The target is a Fic family protein from Pseudomonadota, possibly just one domain of it.

Target sequence: MREAGDTDQVSDQVKMLLEAIGNSELSGSELMNALGFSHRPTFRANYLNPAMESGWLDRTQPGSPRSPTQRYRLSEKARIWLQTRNEA

Starting antibody Fv, with each chain numbered sequentially: VH: QVQLVESGGGVVQPGRSLRLSCAASGFDFRKQAIHWVRQAPGKGLEWVALIGAVPSHKYYADSVKGRFTISRDNSKNTVYLQVNTLRAEDTALYYCARLSPPTEYQESPGFEYWGQGTLVTVSS VL: QSVLTQPPSVSAAPGQMVTISCSGSSSNIGRFGVSWYQHLPGTAPKLLIYDNNKRPSGIPDRFSGSKSGTSVTLGITGLQTGDEADYYCGTQDLNIPGHVFGGGTKLTVL

In silico complex, binder last:
């Protein structure tokens, strides 16, 4: 599998999320605060949900997708992408 | 109480530089993005820049991109705006501001917290 | 030119009502919540309305906001001389980093 091909599909919005989360776990509100966004529905539609749907982020509580204590962390795909990007 | 206090403004000649500071207190500075907004004489409010809680997350208005640099020092609870290659149109009162933190019950917070501003005058 | 368009001025007598409009597009007002700010001379801007129609604590209910499509309106009833100020709408835009503000509306109370 070609690592460069995977990075061709990563949007700037996804990159921002991956960098903000790093090795930690953040809630939706913590991500919004860290990135300076103020409108949760648009943040979710244009940033968070696309990243989730493309497999870049995992929920810490996958059985409760709308939990107010929900947090997000990097998927294995995202961790590998960040590692190979830094090594290139 | 949330406080934001700007400093570092002054009168400078075109092409010169200043460093503006925004000292913050009354909240967990490490978790908050901080914004700069300016108002030129006789003009409206203009958003200038932000720095996220992660210092590498920086954004600038097109009018200042390449000339202004935002940074933060979390140990001093301070945001800096380095204003380089100043032009007459950069003359303004510069505010730092913070959005209300978003919550599960608050979908679109606004700039609830502002400093009193620091004046930059670019004059020969 | 501001991305968001406001009338440059409005006026009315004490006790009367005014509205201030703010027009944008689908990439800003049509997509994001809008805030309104009062800016009195010599003070910092003050948040009056957020998320189109919500009031922060301490803002009296004679200030109101509404949204229709890509436009928002600030309403002020029971005008007082202390309401004389500049008023700005503000929001985000998909194509512009950070925040955008309207050009401001000067309210004169006569």

All structures and binding effects here are computed, not measured.

Is binding lost with heavy-chain L50->F plus light-chain F32->Y?

Prediction: Yes, it declines. The mutant puts a ring in CDR-H2 and adds a hydroxyl in CDR-L1. Neither it nor the starting design docks convincingly, so contacts cannot explain the drop. The starting design remains the reference, the best so far, on which each mutant is built.

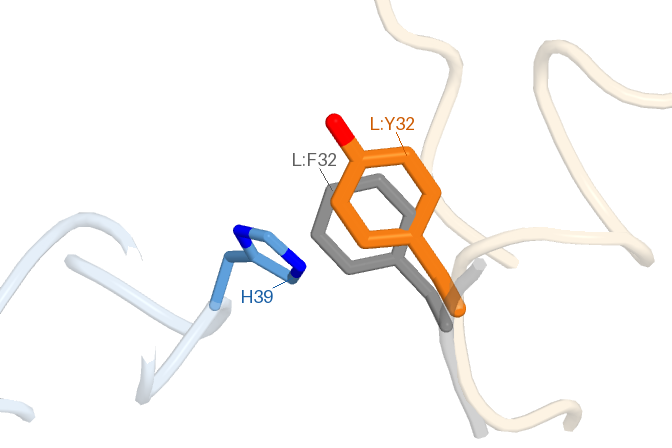
Light-chain F32->Y near target H39, with the old binder overlaid on the new pose, the old side chain gray, the new one orange and target residues blue. Here and below, any dashes link polar atoms that lie close in one sampled model; the description keeps to bonds found in a majority of the models.

In what direction, if any, would heavy-chain E107->D plus light-chain R31->N move binding?

Prediction: Downward. One change shortens an acid in CDR-H3, and the other removes a positive charge from CDR-L1. With no dependable pose, the cause is unclear. Both are dropped.

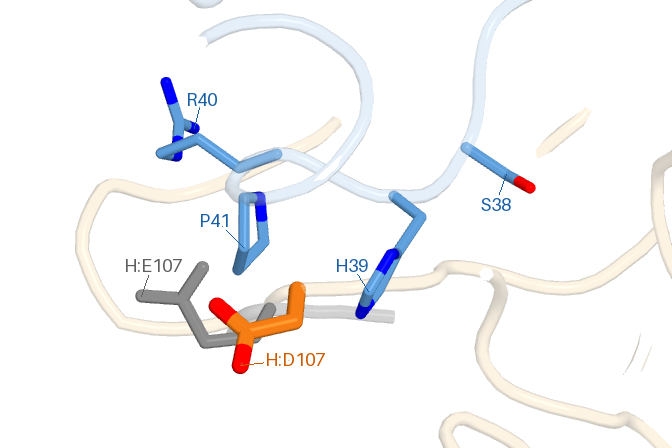
Heavy-chain E107->D with target S38, H39, R40 and P41.

Does heavy-chain Q32->F improve or worsen binding?

Prediction: It worsens it. This CDR-H1 position may prefer a polar amide to an aromatic ring, though the placement is too uncertain to say why. Q32 stays.

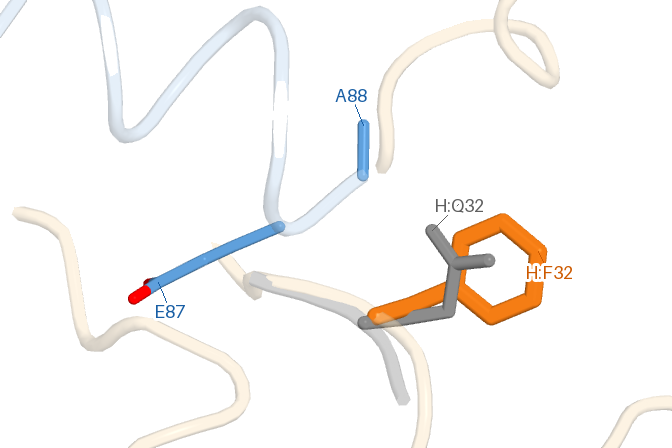
Heavy-chain Q32->F with target E87 and A88, the old binder overlaid on the new pose.

Do heavy-chain V54->A and E107->L cost any binding?

Prediction: Yes, binding weakens. Trimming a CDR-H2 side chain and making the CDR-H3 acid hydrophobic still leaves no reliable interface to inspect. The reference is unchanged.

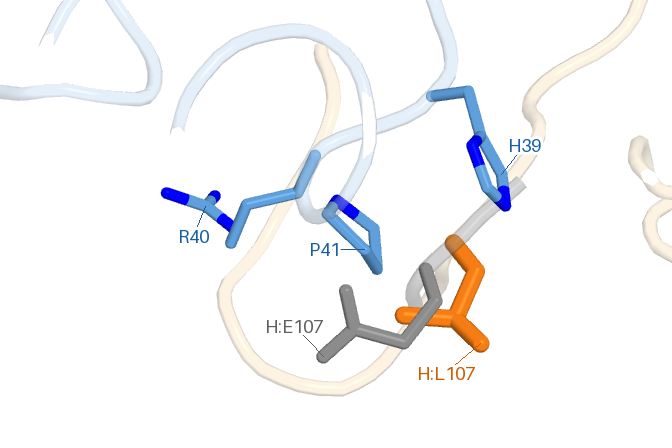
Heavy-chain E107->L with target H39, R40 and P41.

Which way, if at all, does light-chain F32->S move binding?

Prediction: It stays about level. The ring in CDR-L1 seems dispensable, but a small hydroxyl in its place does not settle the antibody on the target. The change is not kept.

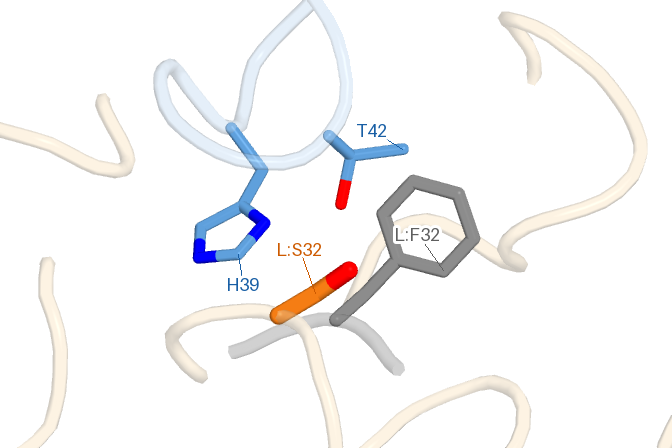
Light-chain F32->S with target H39 and T42.

Is binding better or worse with heavy-chain E107->N plus light-chain F32->N?

Prediction: Far better. Where there was no trustworthy pose, there is now a defined one. Heavy-chain N107 rests against target H39 and hydrogen-bonds to the backbone of target R40, while light-chain N32 also packs against H39.

Short, neutral amides can both donate and accept hydrogen bonds, which plausibly suits this polar stretch. Mutants carrying D or L at heavy-chain 107, or Y or S at light-chain 32, made no such gain. Neither asparagine is tested alone, so they share the credit, and this mutant becomes the reference.

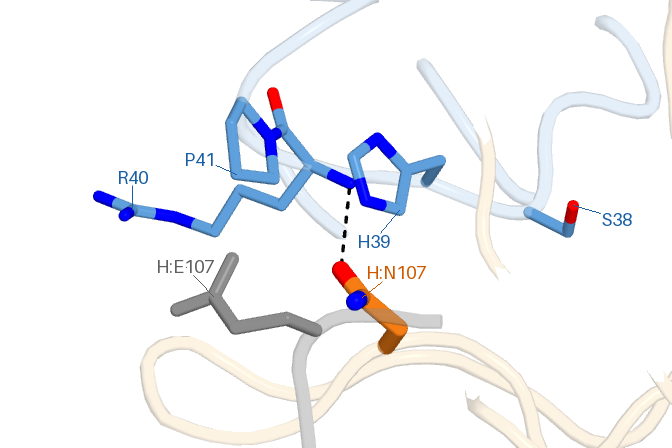
Heavy-chain E107->N with target S38, H39, R40 and P41.

Is binding lost with heavy-chain P109->V?

Prediction: No, it is gained. This CDR-H3 proline had no lasting contact with the target. Valine packs against target S38 and forms a backbone-to-backbone hydrogen bond with it. Proline lacks a backbone NH and restricts a loop's shape, so removing it may be what allows this pairing.

Other heavy-chain contacts shift too. L99 reaches target S38, and the backbones of T103 and Q106 replace that of E104 in bonding to target R40. N107 gives up its packing on H39 and its side-chain bond to R40. V109 joins the reference.

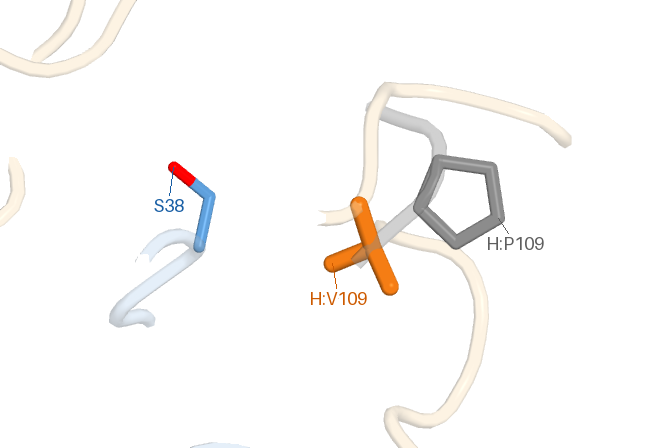
Heavy-chain P109->V with target S38.

In what direction, if any, would heavy-chain L99->A plus light-chain N32->A move binding?

Prediction: Sharply downward. In the reference, heavy-chain L99 in CDR-H3 covers target G36 and S38, while light-chain N32 lies against H39 and hydrogen-bonds to T42. Alanine offers neither the reach nor the amide, and the mutant has no settled pose. Either loss could be responsible, and both changes are discarded.

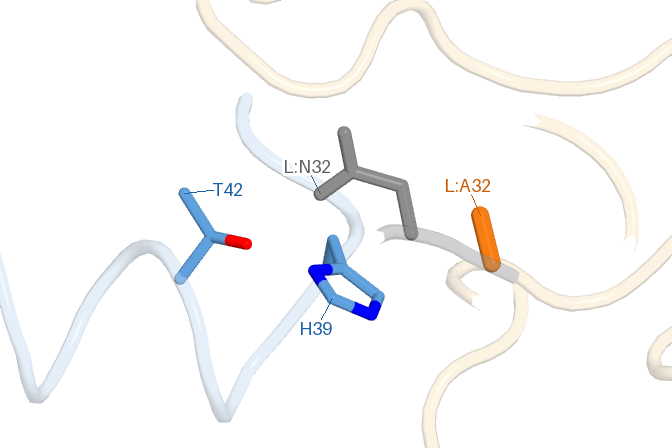
Light-chain N32->A with target H39 and T42.

Do heavy-chain G52->Y and light-chain P97->T improve or worsen binding?

Prediction: They worsen it greatly. Heavy-chain G52 in CDR-H2 only grazed target A34, and light-chain P97 in CDR-L3 sat against G36 and F37. The mutant no longer docks reliably. Tyrosine may not fit the space left by glycine, or threonine may undo the shape and packing that proline supplied. The reference stands.

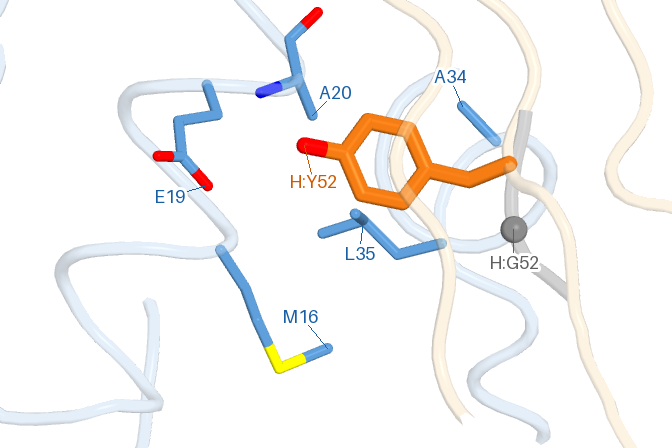
Heavy-chain G52->Y with target M16, E19, A20, A34 and L35.

Does binding suffer with heavy-chain S108->P?

Prediction: Yes, severely. S108 only brushes target S38 and H39, yet replacing it leaves no credible pose. It lies between heavy-chain N107 and V109, both of which bond to the target through their backbones, so a proline probably distorts this part of CDR-H3. Serine stays.

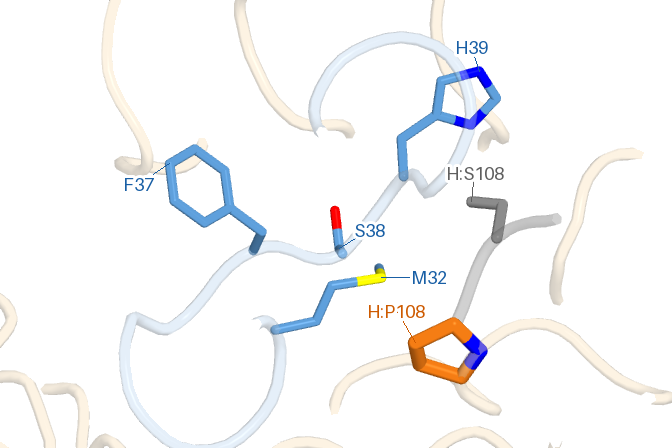
Heavy-chain S108->P with target M32, F37, S38 and H39, the mutant overlaid on the reference pose.

Where do heavy-chain G52->A and light-chain L94->Y take binding?

Prediction: It stays about where it is. Heavy-chain A52 packs against target L35, whereas glycine just skimmed A34. In CDR-L3, light-chain L94 had little contact with target T42 and N46, but tyrosine leans on T42 and bonds to N46 through its backbone.

Meanwhile heavy-chain H57 loses L35 and light-chain P97 loses G36, so gains and losses may cancel. Neither change is kept.

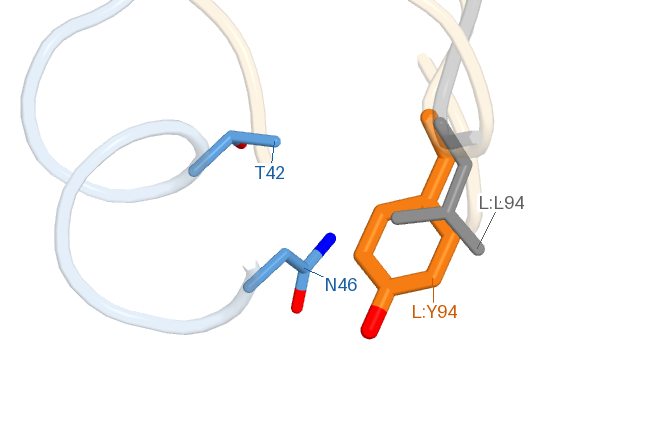
Light-chain L94->Y with target T42 and N46.

Does heavy-chain P102->Y help or hurt binding?

Prediction: It hurts. This CDR-H3 proline packs against target S29, M32 and N33, with a backbone bond to S29. Tyrosine trades the N33 packing for F37, S38 and R40, shifts the backbone bond to N33, and hydrogen-bonds to the backbones of F37, S38 and H39.

The added contacts do not explain the decline. Light-chain P97 loses G36, so perhaps the large ring disturbs the surrounding fit. The change is dropped.

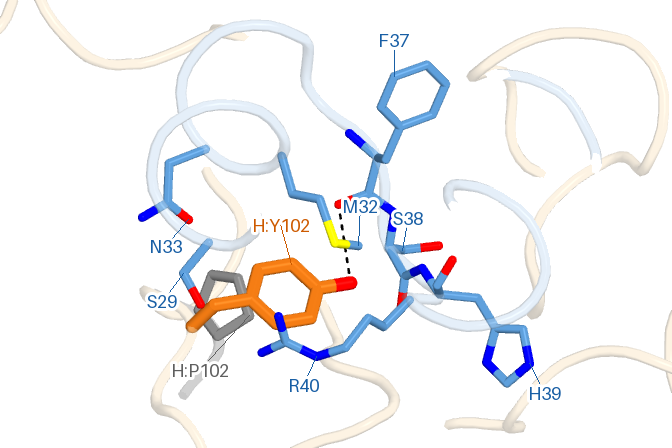
Heavy-chain P102->Y with target S29, M32, N33, F37, S38, H39 and R40.

Is binding lost with heavy-chain N107->D plus light-chain I96->L?

Prediction: No, it is roughly preserved. In the current reference, heavy-chain N107 bonds to target H39 and R40 through its backbone and packs against P41. Aspartate, nearly the same shape, does all of this too. Light-chain 96, in CDR-L3, stays at the fringe of target F37 and Y47.

Three heavy-chain contacts disappear at little apparent cost: S56 with target E19, H57 with L35, and Q106 with R40. The reference stays as it is.

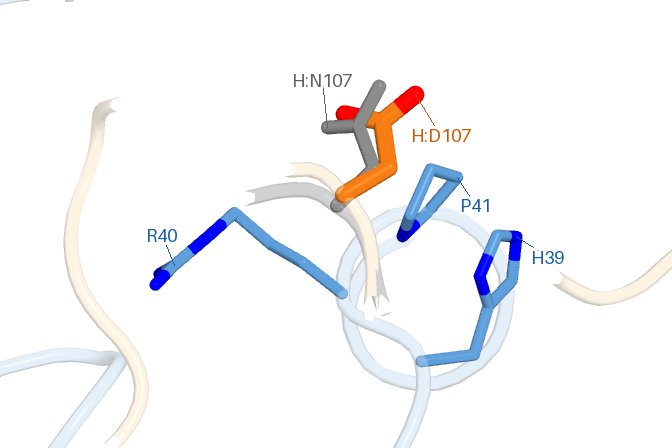
Heavy-chain N107->D with target H39, R40 and P41.

In what direction, if any, would light-chain R31->P plus H99->Y move binding?

Prediction: Steeply downward. Light-chain 31 keeps its backbone bond to target H39, but in CDR-L3, Y99 loses the hydrogen bond that H99 made to S38. Heavy-chain N107 and light-chain Q92 also lose bonds to H39. Light-chain P97 slips off G36, though L94 gains packing on T42.

The network around target S38 and H39 seems to loosen, whether from the stiff proline, the larger ring or both. Neither is kept.

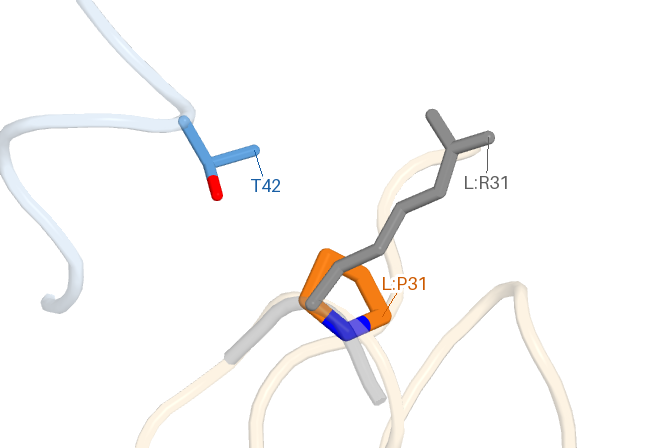
Light-chain R31->P with target T42.

Do heavy-chain P102->Q and light-chain I96->L improve or worsen binding?

Prediction: They improve it. Heavy-chain Q102 keeps proline's packing against target S29, M32 and N33. Its backbone bond moves from S29 to N33, and its side chain bonds to the backbone of F37. Light-chain L96 remains peripheral. Heavy-chain S108 gains packing on H39 and light-chain N95 on N46, while heavy-chain S56 loses its bond to E19 and light-chain Q92 its packing on F37.

A slim, flexible amide may reach the target's backbone without tyrosine's bulk. That makes Q102 the likelier contributor, although neither change is tested alone. Both are kept.

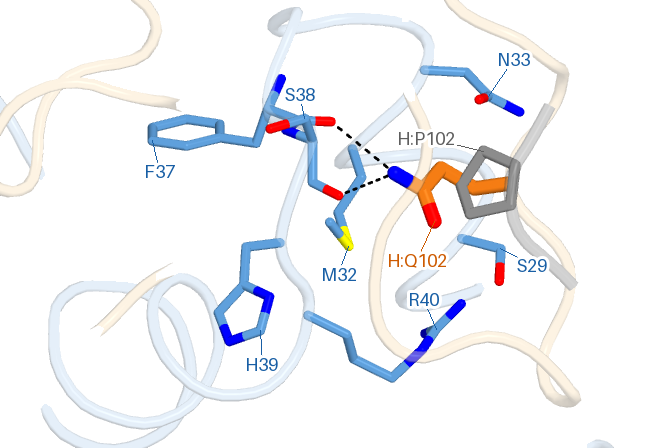
Heavy-chain P102->Q with target S29, M32, N33, F37, S38, H39 and R40.

This mutant is the best overall and is predicted to bind far better than the starting design. It carries heavy-chain P102->Q, E107->N and P109->V, with light-chain F32->N and I96->L.

Final sequence: VH: QVQLVESGGGVVQPGRSLRLSCAASGFDFRKQAIHWVRQAPGKGLEWVALIGAVPSHKYYADSVKGRFTISRDNSKNTVYLQVNTLRAEDTALYYCARLSPQTEYQNSVGFEYWGQGTLVTVSS VL: QSVLTQPPSVSAAPGQMVTISCSGSSSNIGRNGVSWYQHLPGTAPKLLIYDNNKRPSGIPDRFSGSKSGTSVTLGITGLQTGDEADYYCGTQDLNLPGHVFGGGTKLTVL

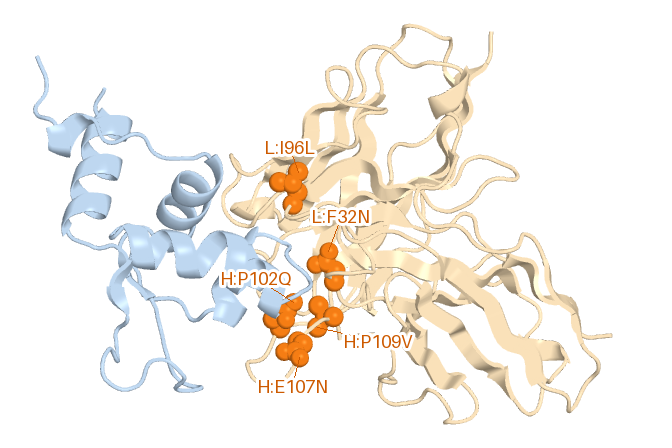
The final complex, with the target pale blue, the binder pale orange and side chains that differ from the start as orange spheres.

The predictions favor a binder that grips the target loop from G36 to H39, and neighboring R40, largely through backbone hydrogen bonds. In the heavy chain, that means a short polar residue at 107 (asparagine, with aspartate apparently tolerated once the pose is established), serine at 108 and valine at 109. Heavy-chain L99 supplies hydrophobic cover for G36 and S38, Q102 spans the S29 to N33 helix and the F37 backbone, and E104 forms a salt bridge with R40.

In the light chain, the models favor a small amide at 32 to meet target H39 and T42. They also favor retaining R31, H99 and P97, though these were changed only in pairs. Light-chain Q92 and N95 add polar bonds to target S38 and N46, while heavy-chain H57 and Y59 pack against the helix around M16.

The predictions argue against proline at heavy-chain 108 or 109, tyrosine at heavy-chain 102, and trimming heavy-chain 99 and light-chain 32 together. Tyrosine at heavy-chain 52 or light-chain 99 is also suspect. Against this target, side chains that leave room for backbone pairing appear to do better than those that simply touch more residues.